# Tuning a minibinder against a Cytophagales PIN domain protein

The target, a PIN domain-containing protein from Cytophagales: MKPIIVVDANILMSALITQQGKIAFALLEASERYRLVSCHFLYVELFKHKDKLVKLSGLDEPDFLDFLLGILNRVEFQSESLLPVDVVNKARLLVADIDPRDIYYVALTIHLRARLWTGDRKLAEALQKKGISFLCSTADVLS

The starting design, a 63-residue minibinder: MKMSKEELLKKLEEIMEKLKKSGKKSRRLYKIAEFMYELIKSIEFISEEEKEYFYEVAQDLAK

Structure prediction before any mutation:
Amino acid sequence: MKPIIVVDANILMSALITQQGKIAFALLEASERYRLVSCHFLYVELFKHKDKLVKLSGLDEPDFLDFLLGILNRVEFQSESLLPVDVVNKARLLVADIDPRDIYYVALTIHLRARLWTGDRKLAEALQKKGISFLCSTADVLS
Amino acid sequence: MKMSKEELLKKLEEIMEKLKKSGKKSRRLYKIAEFMYELIKSIEFISEEEKEYFYEVAQDLAK
Repeated sequence: MKPIIVVDANILMSALITQQGKIAFALLEASERYRLVSCHFLYVELFKHKDKLVKLSGLDEPDFLDFLLGILNRVEFQSESLLPVDVVNKARLLVADIDPRDIYYVALTIHLRARLWTGDRKLAEALQKKGISFLCSTADVLS
Repeated sequence: MKMSKEELLKKLEEIMEKLKKSGKKSRRLYKIAEFMYELIKSIEFISEEEKEYFYEVAQDLAK
């Protein structure tokens, strides 16, 4: 049974912006070795920034949407509404002072006993100081 | 007014019908809407918050 890695919107946005970059390559490699999981909030984050992401990607919009669909098909989405309230509250206590947008990604990671893939060094350092070890970097995903 | 899962899916079908027009962008948006349609269908117990999320995205796809 493949181990689970939770992905956040920042990982997917980075892959969308730089299709030939390290994160895009790592996402494709990881989809063969891991179950890539996220929550439905990811959809809202991506589409809220769609026009900006198209511009940053350097792709015309049809090609951007093709790449986006390919990435979405590699991610398993799970409902935030099924997360236990105590798990969501634990996540809120961990990250609300750092970035409250990460609450559901962290809660999902805890709930699934998974690892959270992040490129956010500030988040990773802050959680490490709180004794949290379930984060992984792009280098970890590729190792 | 609260929307049922079935009403949300019907709204998506209407948007998908509009996206069947010619052009590369419309065809890709149709495929994205279709992905979302199947995702929503797979959710046994969809919350009001999730329905609002998907409805907002659906409206953006129709622009």

The site was largely helical. The binder's second and third helices lay across a hydrophobic patch formed by the target's Y43, V44, F47, L65, L69, L72 and F77. Acidic E61 and D66 bordered it at one end, and polar H40, S79, E80 and S81 at the other.

All structures and outcomes here were predicted by computer, and none was tested experimentally. Each candidate was built from, and compared with, the best design so far, called the working design. Substitutions always refer to the binder.

## 1. Positions 50 and 61

Changing E to I at position 50 and L to G at position 61 sharply reduced predicted binding, leaving no reliable pose. The binder's E50 had hydrogen-bonded to the target's H40, S79 and S81, which an isoleucine side chain cannot do. Glycine removed the side chain that had rested on target F47. Either loss could have mattered, and the starting design stayed.

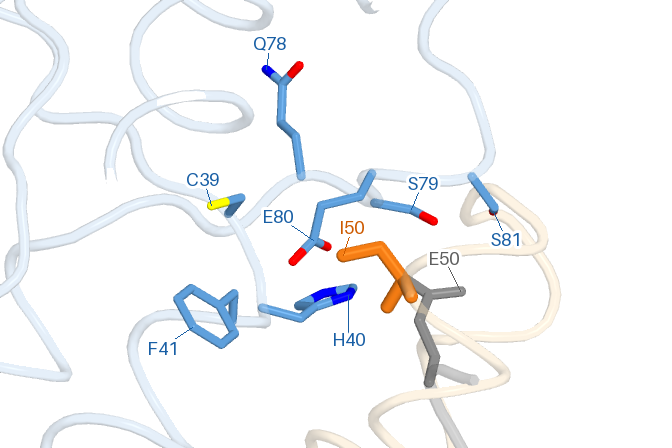
E to I at position 50, laid onto the earlier pose near target H40, S79 and S81, with the old side chain gray, the new one orange and target residues blue. Dashes in these pictures mark polar contacts in a single prediction; the text follows the consensus of the predictions, so the two can differ.

## 2. Positions 31 and 35

With K to R at position 31 and F to R at position 35, predicted binding was improved. Position 31 still touched target L69. The binder's R35 gave up the ring's contacts with target Y43 and F77 but hydrogen-bonded to N73 and the backbone of L72, suggesting that this edge of the patch suits a long side chain with a polar tip. Elsewhere, binder E49 gained a hydrogen bond to target Y104. Both substitutions were carried forward.

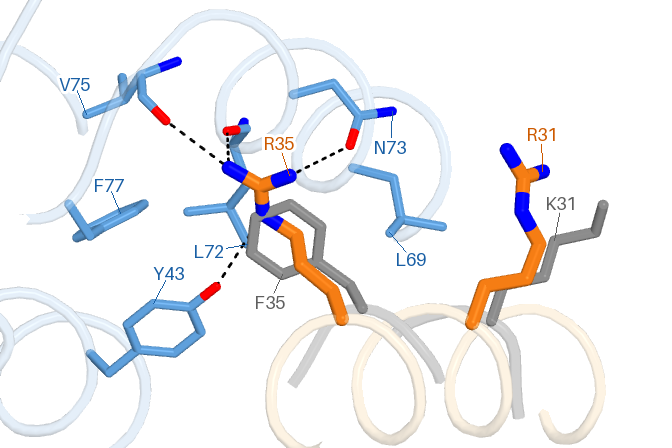
K to R at position 31 and F to R at position 35, with target L69, L72 and N73.

## 3. Positions 31 and 36

R to I at position 31 and M to L at position 36 gave a poorer predicted binder, which was dropped. Isoleucine kept the contact with target L69, but leucine, with less reach than methionine, no longer held target Y43. Binder L39 also lost touch with target F77. Looser packing on these aromatic rings may explain the decline.

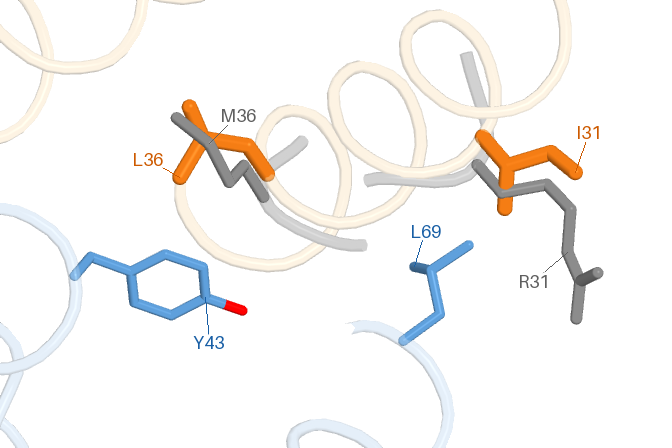
R to I at position 31 and M to L at position 36, with target Y43 and L69.

## 4. Positions 24, 43, 53 and 60

This candidate combined K to D at position 24, I to L at 43, Y to N at 53 and D to E at 60. It was far superior by the score and became the working design.

In the binder's loop, L43 added target S79 to its H40 contact, and S47 gained hydrogen bonds to target S81, although F45 traded its backbone bond to S81 for packing. The smaller N53 kept target V44 but lost H40 and F41, while positions 24 and 60 changed little. A better-seated loop is a plausible cause, though no substitution was isolated.

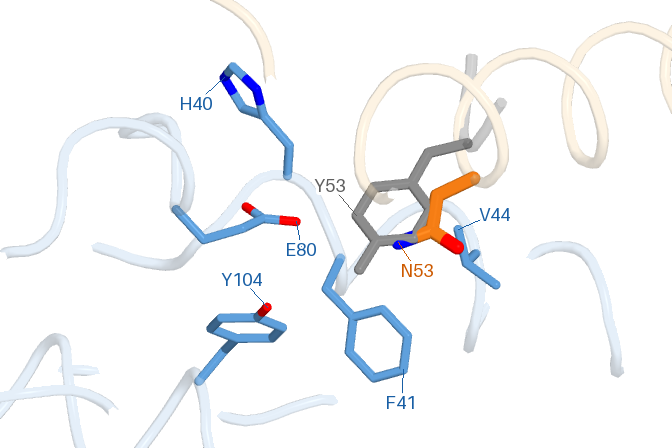
Y to N at position 53, with target H40, F41 and V44.

## 5. Positions 28, 35 and 45

The predicted effect of R to H at position 28, R to K at 35 and F to Y at 45 was positive, and all were kept. Histidine gave up a salt bridge with target D66 but lay against P62, L65, D66 and L69. Lysine retained only the hydrogen bond to target N73 among arginine's polar contacts, and tyrosine still rested on target S81. The contacts offer no clear reason for the gain.

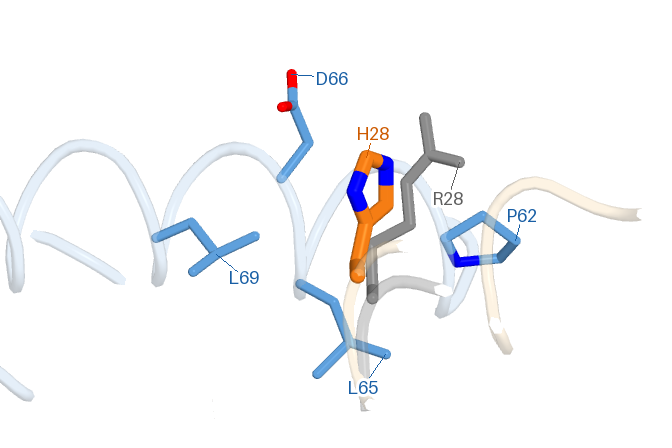
R to H at position 28, with target P62, L65, D66 and L69.

## 6. Positions 45, 47, 49 and 60

Y to W at position 45, S to Q at 47, E to N at 49 and E to R at 60 made a much poorer predicted binder that could not be placed with confidence. The original residues had touched target S81 (positions 45 and 47), Y104 (49) and F47 (60). Larger loop residues and a shorter side chain at 49 may have upset the hydrogen bonding. None was retained.

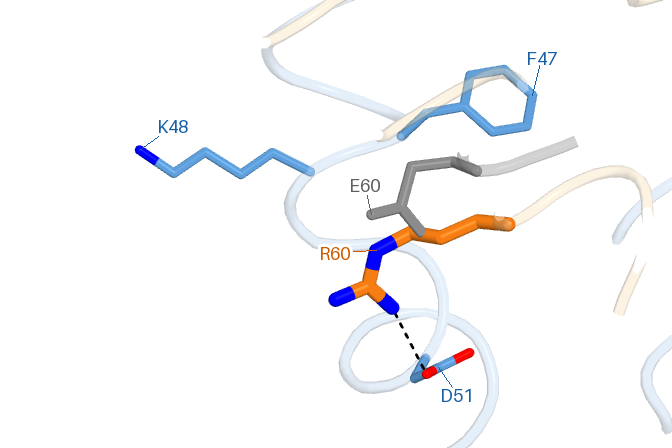
E to R at position 60, with target F47, K48 and D51.

## 7. Positions 31, 45, 49 and 50

Predicted binding fell steeply with R to M at position 31, Y to K at 45, E to S at 49 and E to Q at 50. No dependable pose emerged, and the working design stood. The two glutamates had hydrogen-bonded to target Y104, H40, S79 and S81. Serine is much shorter, and glutamine replaces an accepting oxygen with a donor group, so that network may have suffered.

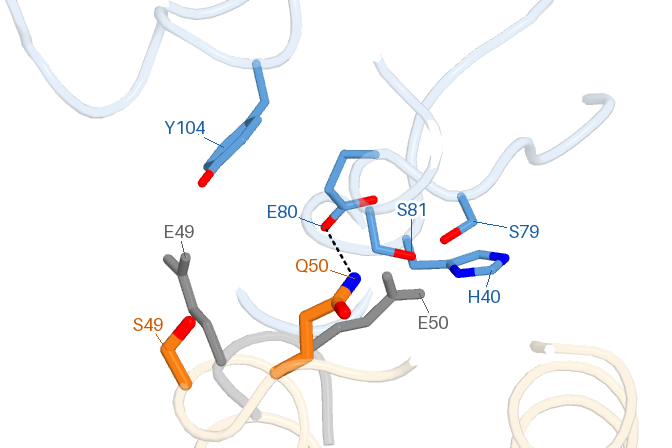
E to S at position 49 and E to Q at position 50, with target H40, S79, S81 and Y104.

## 8. Positions 25 and 29

The candidate with K to E at position 25 and L to Q at position 29 was far inferior by the score and was discarded, its pose uncertain. Binder K25 had formed a salt bridge with target E61, which a glutamate would be expected to repel. Glutamine also put a polar group where leucine had met target L65.

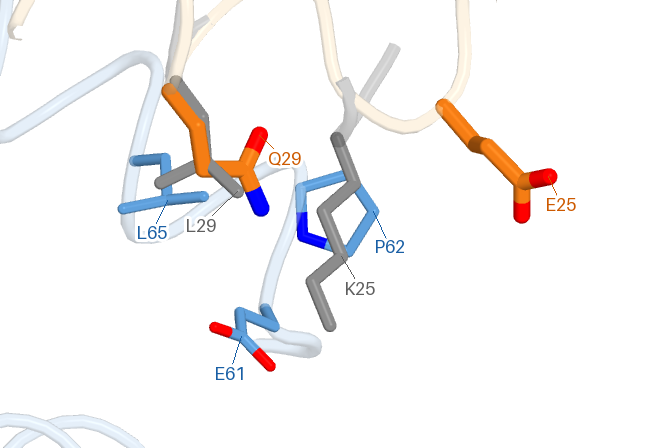
K to E at position 25 and L to Q at position 29, laid onto the earlier pose beside target E61, P62 and L65.

## 9. Positions 28, 31, 36 and 45

H to N at position 28, R to V at 31, M to L at 36 and Y to F at 45 had a strongly negative predicted effect. Asparagine hydrogen-bonded to the backbone of target P62 but lost D66, and valine kept L69. Leucine again failed to hold target Y43, phenylalanine only grazed S81, and binder K25 lost its salt bridge with target E61. The damage seemed widely spread, and nothing was kept.

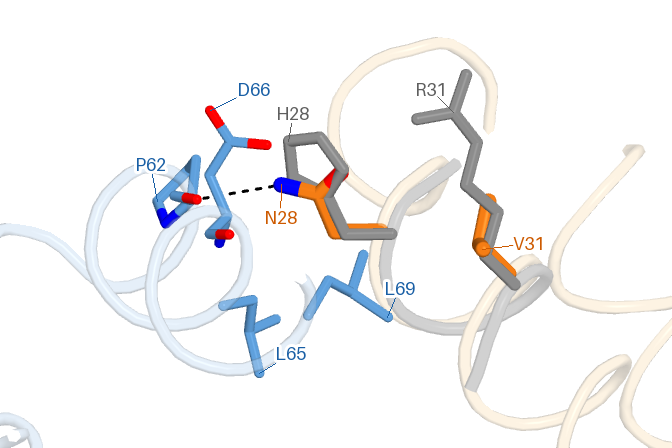
H to N at position 28 and R to V at position 31, with target P62, L65, D66 and L69.

## 10. Positions 39, 45 and 49

After L to F at position 39, Y to Q at 45 and E to V at 49, predicted binding was greatly reduced. The new ring reached target Q78 and S79 but lost Y43. Glutamine hardly met target S81, and valine forfeited the hydrogen bond to Y104. Extra packing by binder I32 evidently did not compensate, and the candidate was set aside.

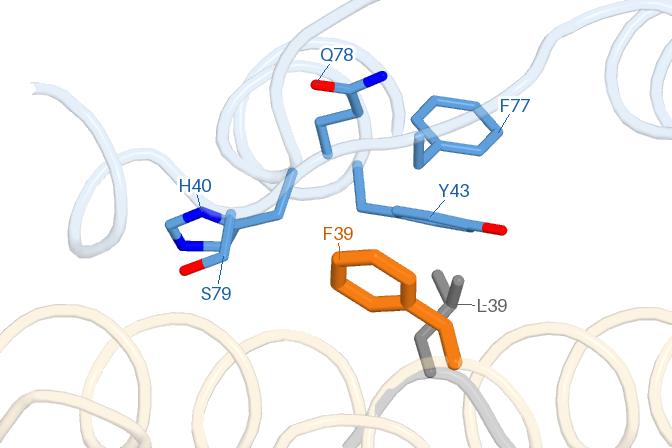
L to F at position 39, with target H40, Y43, F77, Q78 and S79.

## 11. Positions 25, 35, 39 and 54

K to R at position 25, K to R at 35, L to D at 39 and F to L at 54 produced a better predicted binder, the new working design. Binder R25 preserved the salt bridge with target E61, despite lying near positively charged K50. Binder R35 hydrogen-bonded to the backbone of target L72 and V75 and lay against F77. Aspartate traded leucine's packing for a hydrogen bond to target H40, which binder L54 still touched. The new polar contacts may have outweighed the lost packing.

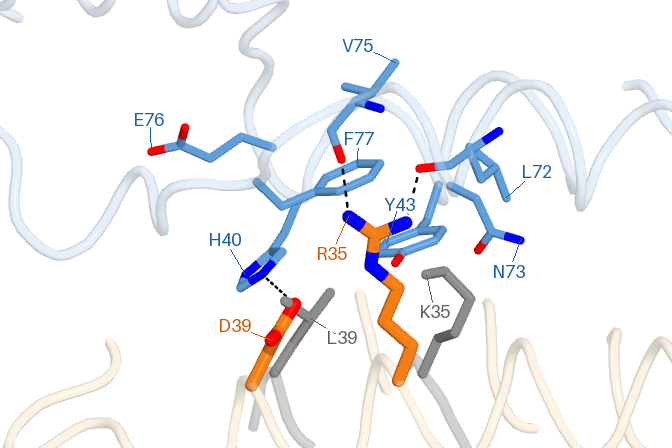
K to R at position 35 and L to D at position 39, with target H40, L72, V75 and F77.

## 12. Positions 29, 39, 53 and 60

With L to A at position 29, D to N at 39, N to Y at 53 and E to L at 60, the design was inferior by the score and was not adopted. Alanine scarcely reached target L65, and asparagine lost the hydrogen bond to H40. Tyrosine gained contact with target F41 and a hydrogen bond to E80, while leucine kept F47, but this apparently did not offset the losses.

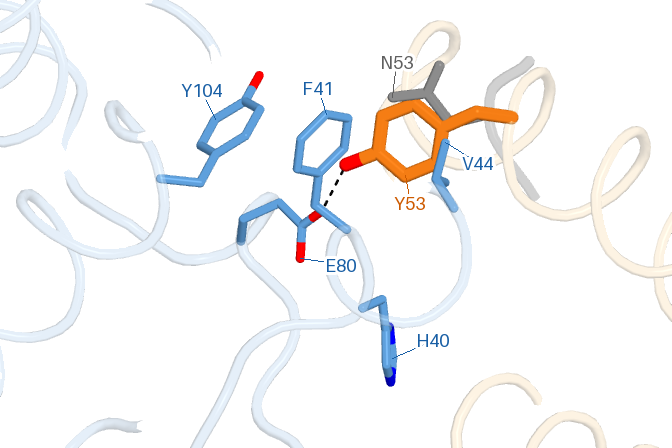
N to Y at position 53, with target F41, V44 and E80.

## 13. Positions 31 and 35

R to F at position 31 and R to Y at position 35 severely reduced predicted binding, and the pose became unreliable. The arginines had touched target L69 and F77 and bonded to the backbone of L72 and V75. Rigid rings may have been unable to reproduce this, although the starting design had accommodated one at position 35. Both arginines stayed.

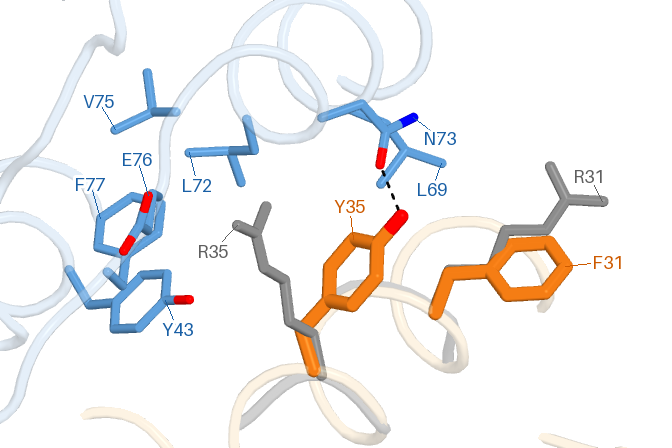
R to F at position 31 and R to Y at position 35, with target L69, L72, V75 and F77.

## 14. Positions 29 and 43

The predicted effect of L to Q at position 29 and L to F at position 43 was strongly negative, so neither was kept. Glutamine still touched target L65, and phenylalanine added H40 to its S79 contact. However, binder R25 lost its salt bridge with target E61, hinting that this end of the interface had shifted.

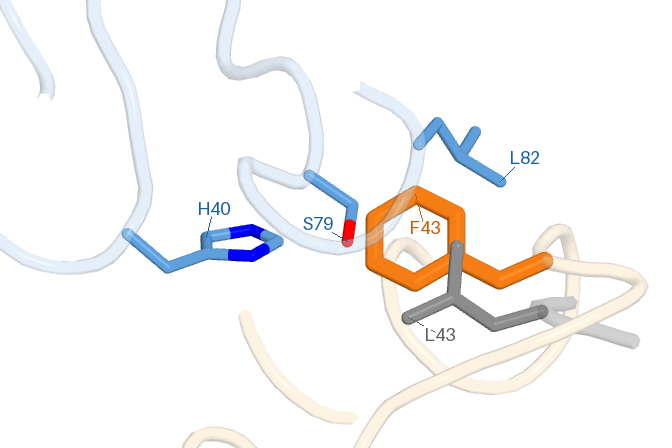
L to F at position 43, with target H40, S79 and L82.

## 15. Positions 25, 32, 35 and 36

R to K at position 25, I to A at 32, R to K at 35 and M to A at 36 yielded a far poorer predicted binder without a trustworthy pose, and it was dropped. Both lysines had appeared in earlier working designs, so suspicion fell on the alanines. Binder I32 had covered target F47, L68 and L72, and M36 had met Y43. Trimming both probably hollowed out the hydrophobic center.

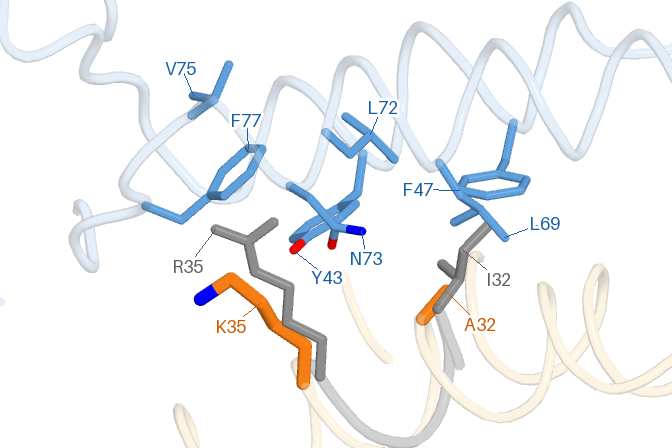
I to A at position 32 and R to K at position 35, with target F47, L72 and F77.

## 16. Positions 45 and 50

Y to L at position 45 and E to R at position 50 left predicted binding much reduced and the pose unresolved. Arginine might seem a natural partner for the target's nearby E80, but it cannot accept hydrogen bonds as glutamate could around H40, S79 and S81. The ring against target S81 was also removed. The working design remained.

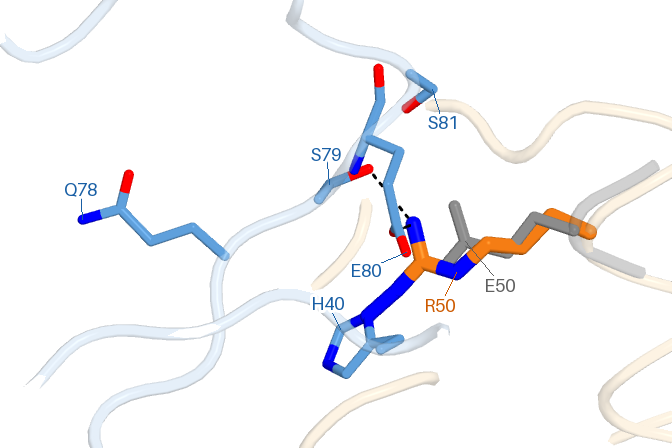
E to R at position 50, with target H40, S79, E80 and S81.

## 17. Positions 35 and 45

With R to K at position 35 and Y to F at position 45, predicted binding was essentially unchanged, and the working design was retained. Lysine lost the backbone hydrogen bonds but lay against target L72 and F77, while phenylalanine still covered S81. Neither those bonds nor the tyrosine hydroxyl appeared essential.

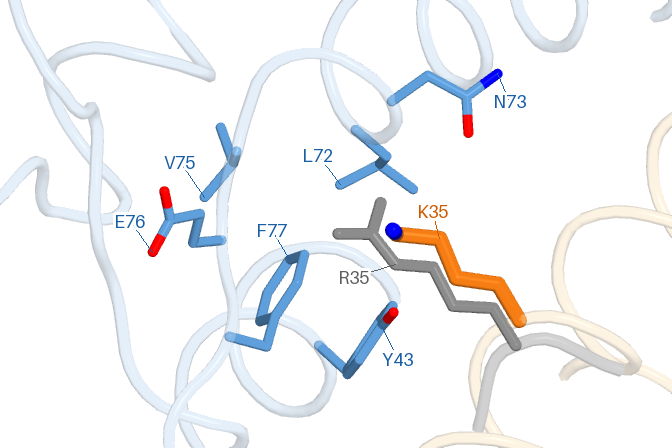
R to K at position 35, with target L72, V75 and F77.

## 18. Positions 31, 35 and 50

The combination of R to A at position 31, R to K at 35 and E to R at 50 was far inferior by the score, with no credible pose, and was not kept. Since candidate 17 had tolerated the lysine, the likelier causes were the shortened side chain beside target L69 and the disrupted hydrogen bonds to H40, S79 and S81.

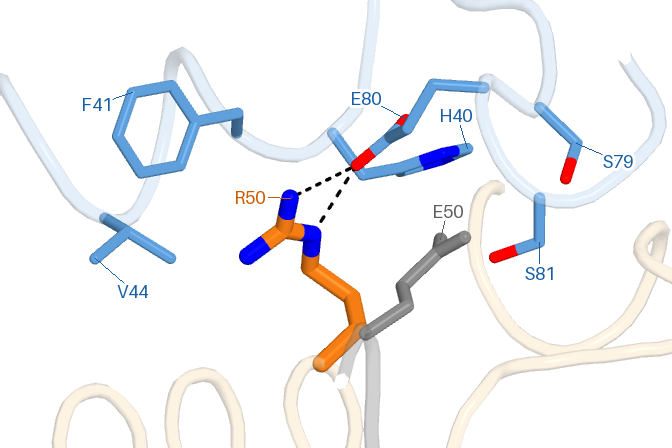
E to R at position 50, with target H40, F41, S79, E80 and S81.

## What the predictions favor

Candidate 11 was the best overall, carrying changes from candidates 2, 4 and 5 along with its own. It was a far better predicted binder than the starting design, with a confidently modelled interface.

Its sequence: MKMSKEELLKKLEEIMEKLKKSGDRSRHLYRIAERMYEDIKSLEYISEEEKENLYEVAQELAK

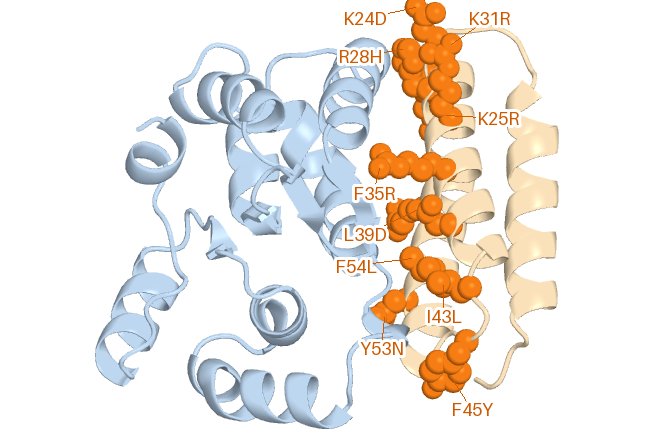
The final complex, with the target pale blue, the binder pale orange and side chains that differ from the start as orange spheres.

Because substitutions always came in groups, these preferences are inferences. At the center, the predictions favor substantial hydrophobic side chains: binder L29 on target L65, I32 on F47, L68 and L72, M36 on Y43, and V57 and L61 on F47. Along the rim they favor long, basic residues, with arginine or lysine at 25 facing target E61, arginine at 31 over L69, and either at 35 beside L72 and F77.

At the polar end, they favor hydrogen bonding from binder E50 to target H40, S79 and S81, supported by D39 to H40, S47 to S81 and E49 to Y104, with tyrosine or phenylalanine at 45 against S81.

The changes to avoid are replacing E49 or E50, shortening the central hydrophobic residues, making position 29 polar, putting an acid opposite target E61, and placing aromatic rings at both 31 and 35. Every candidate that did one of these was a poorer predicted binder.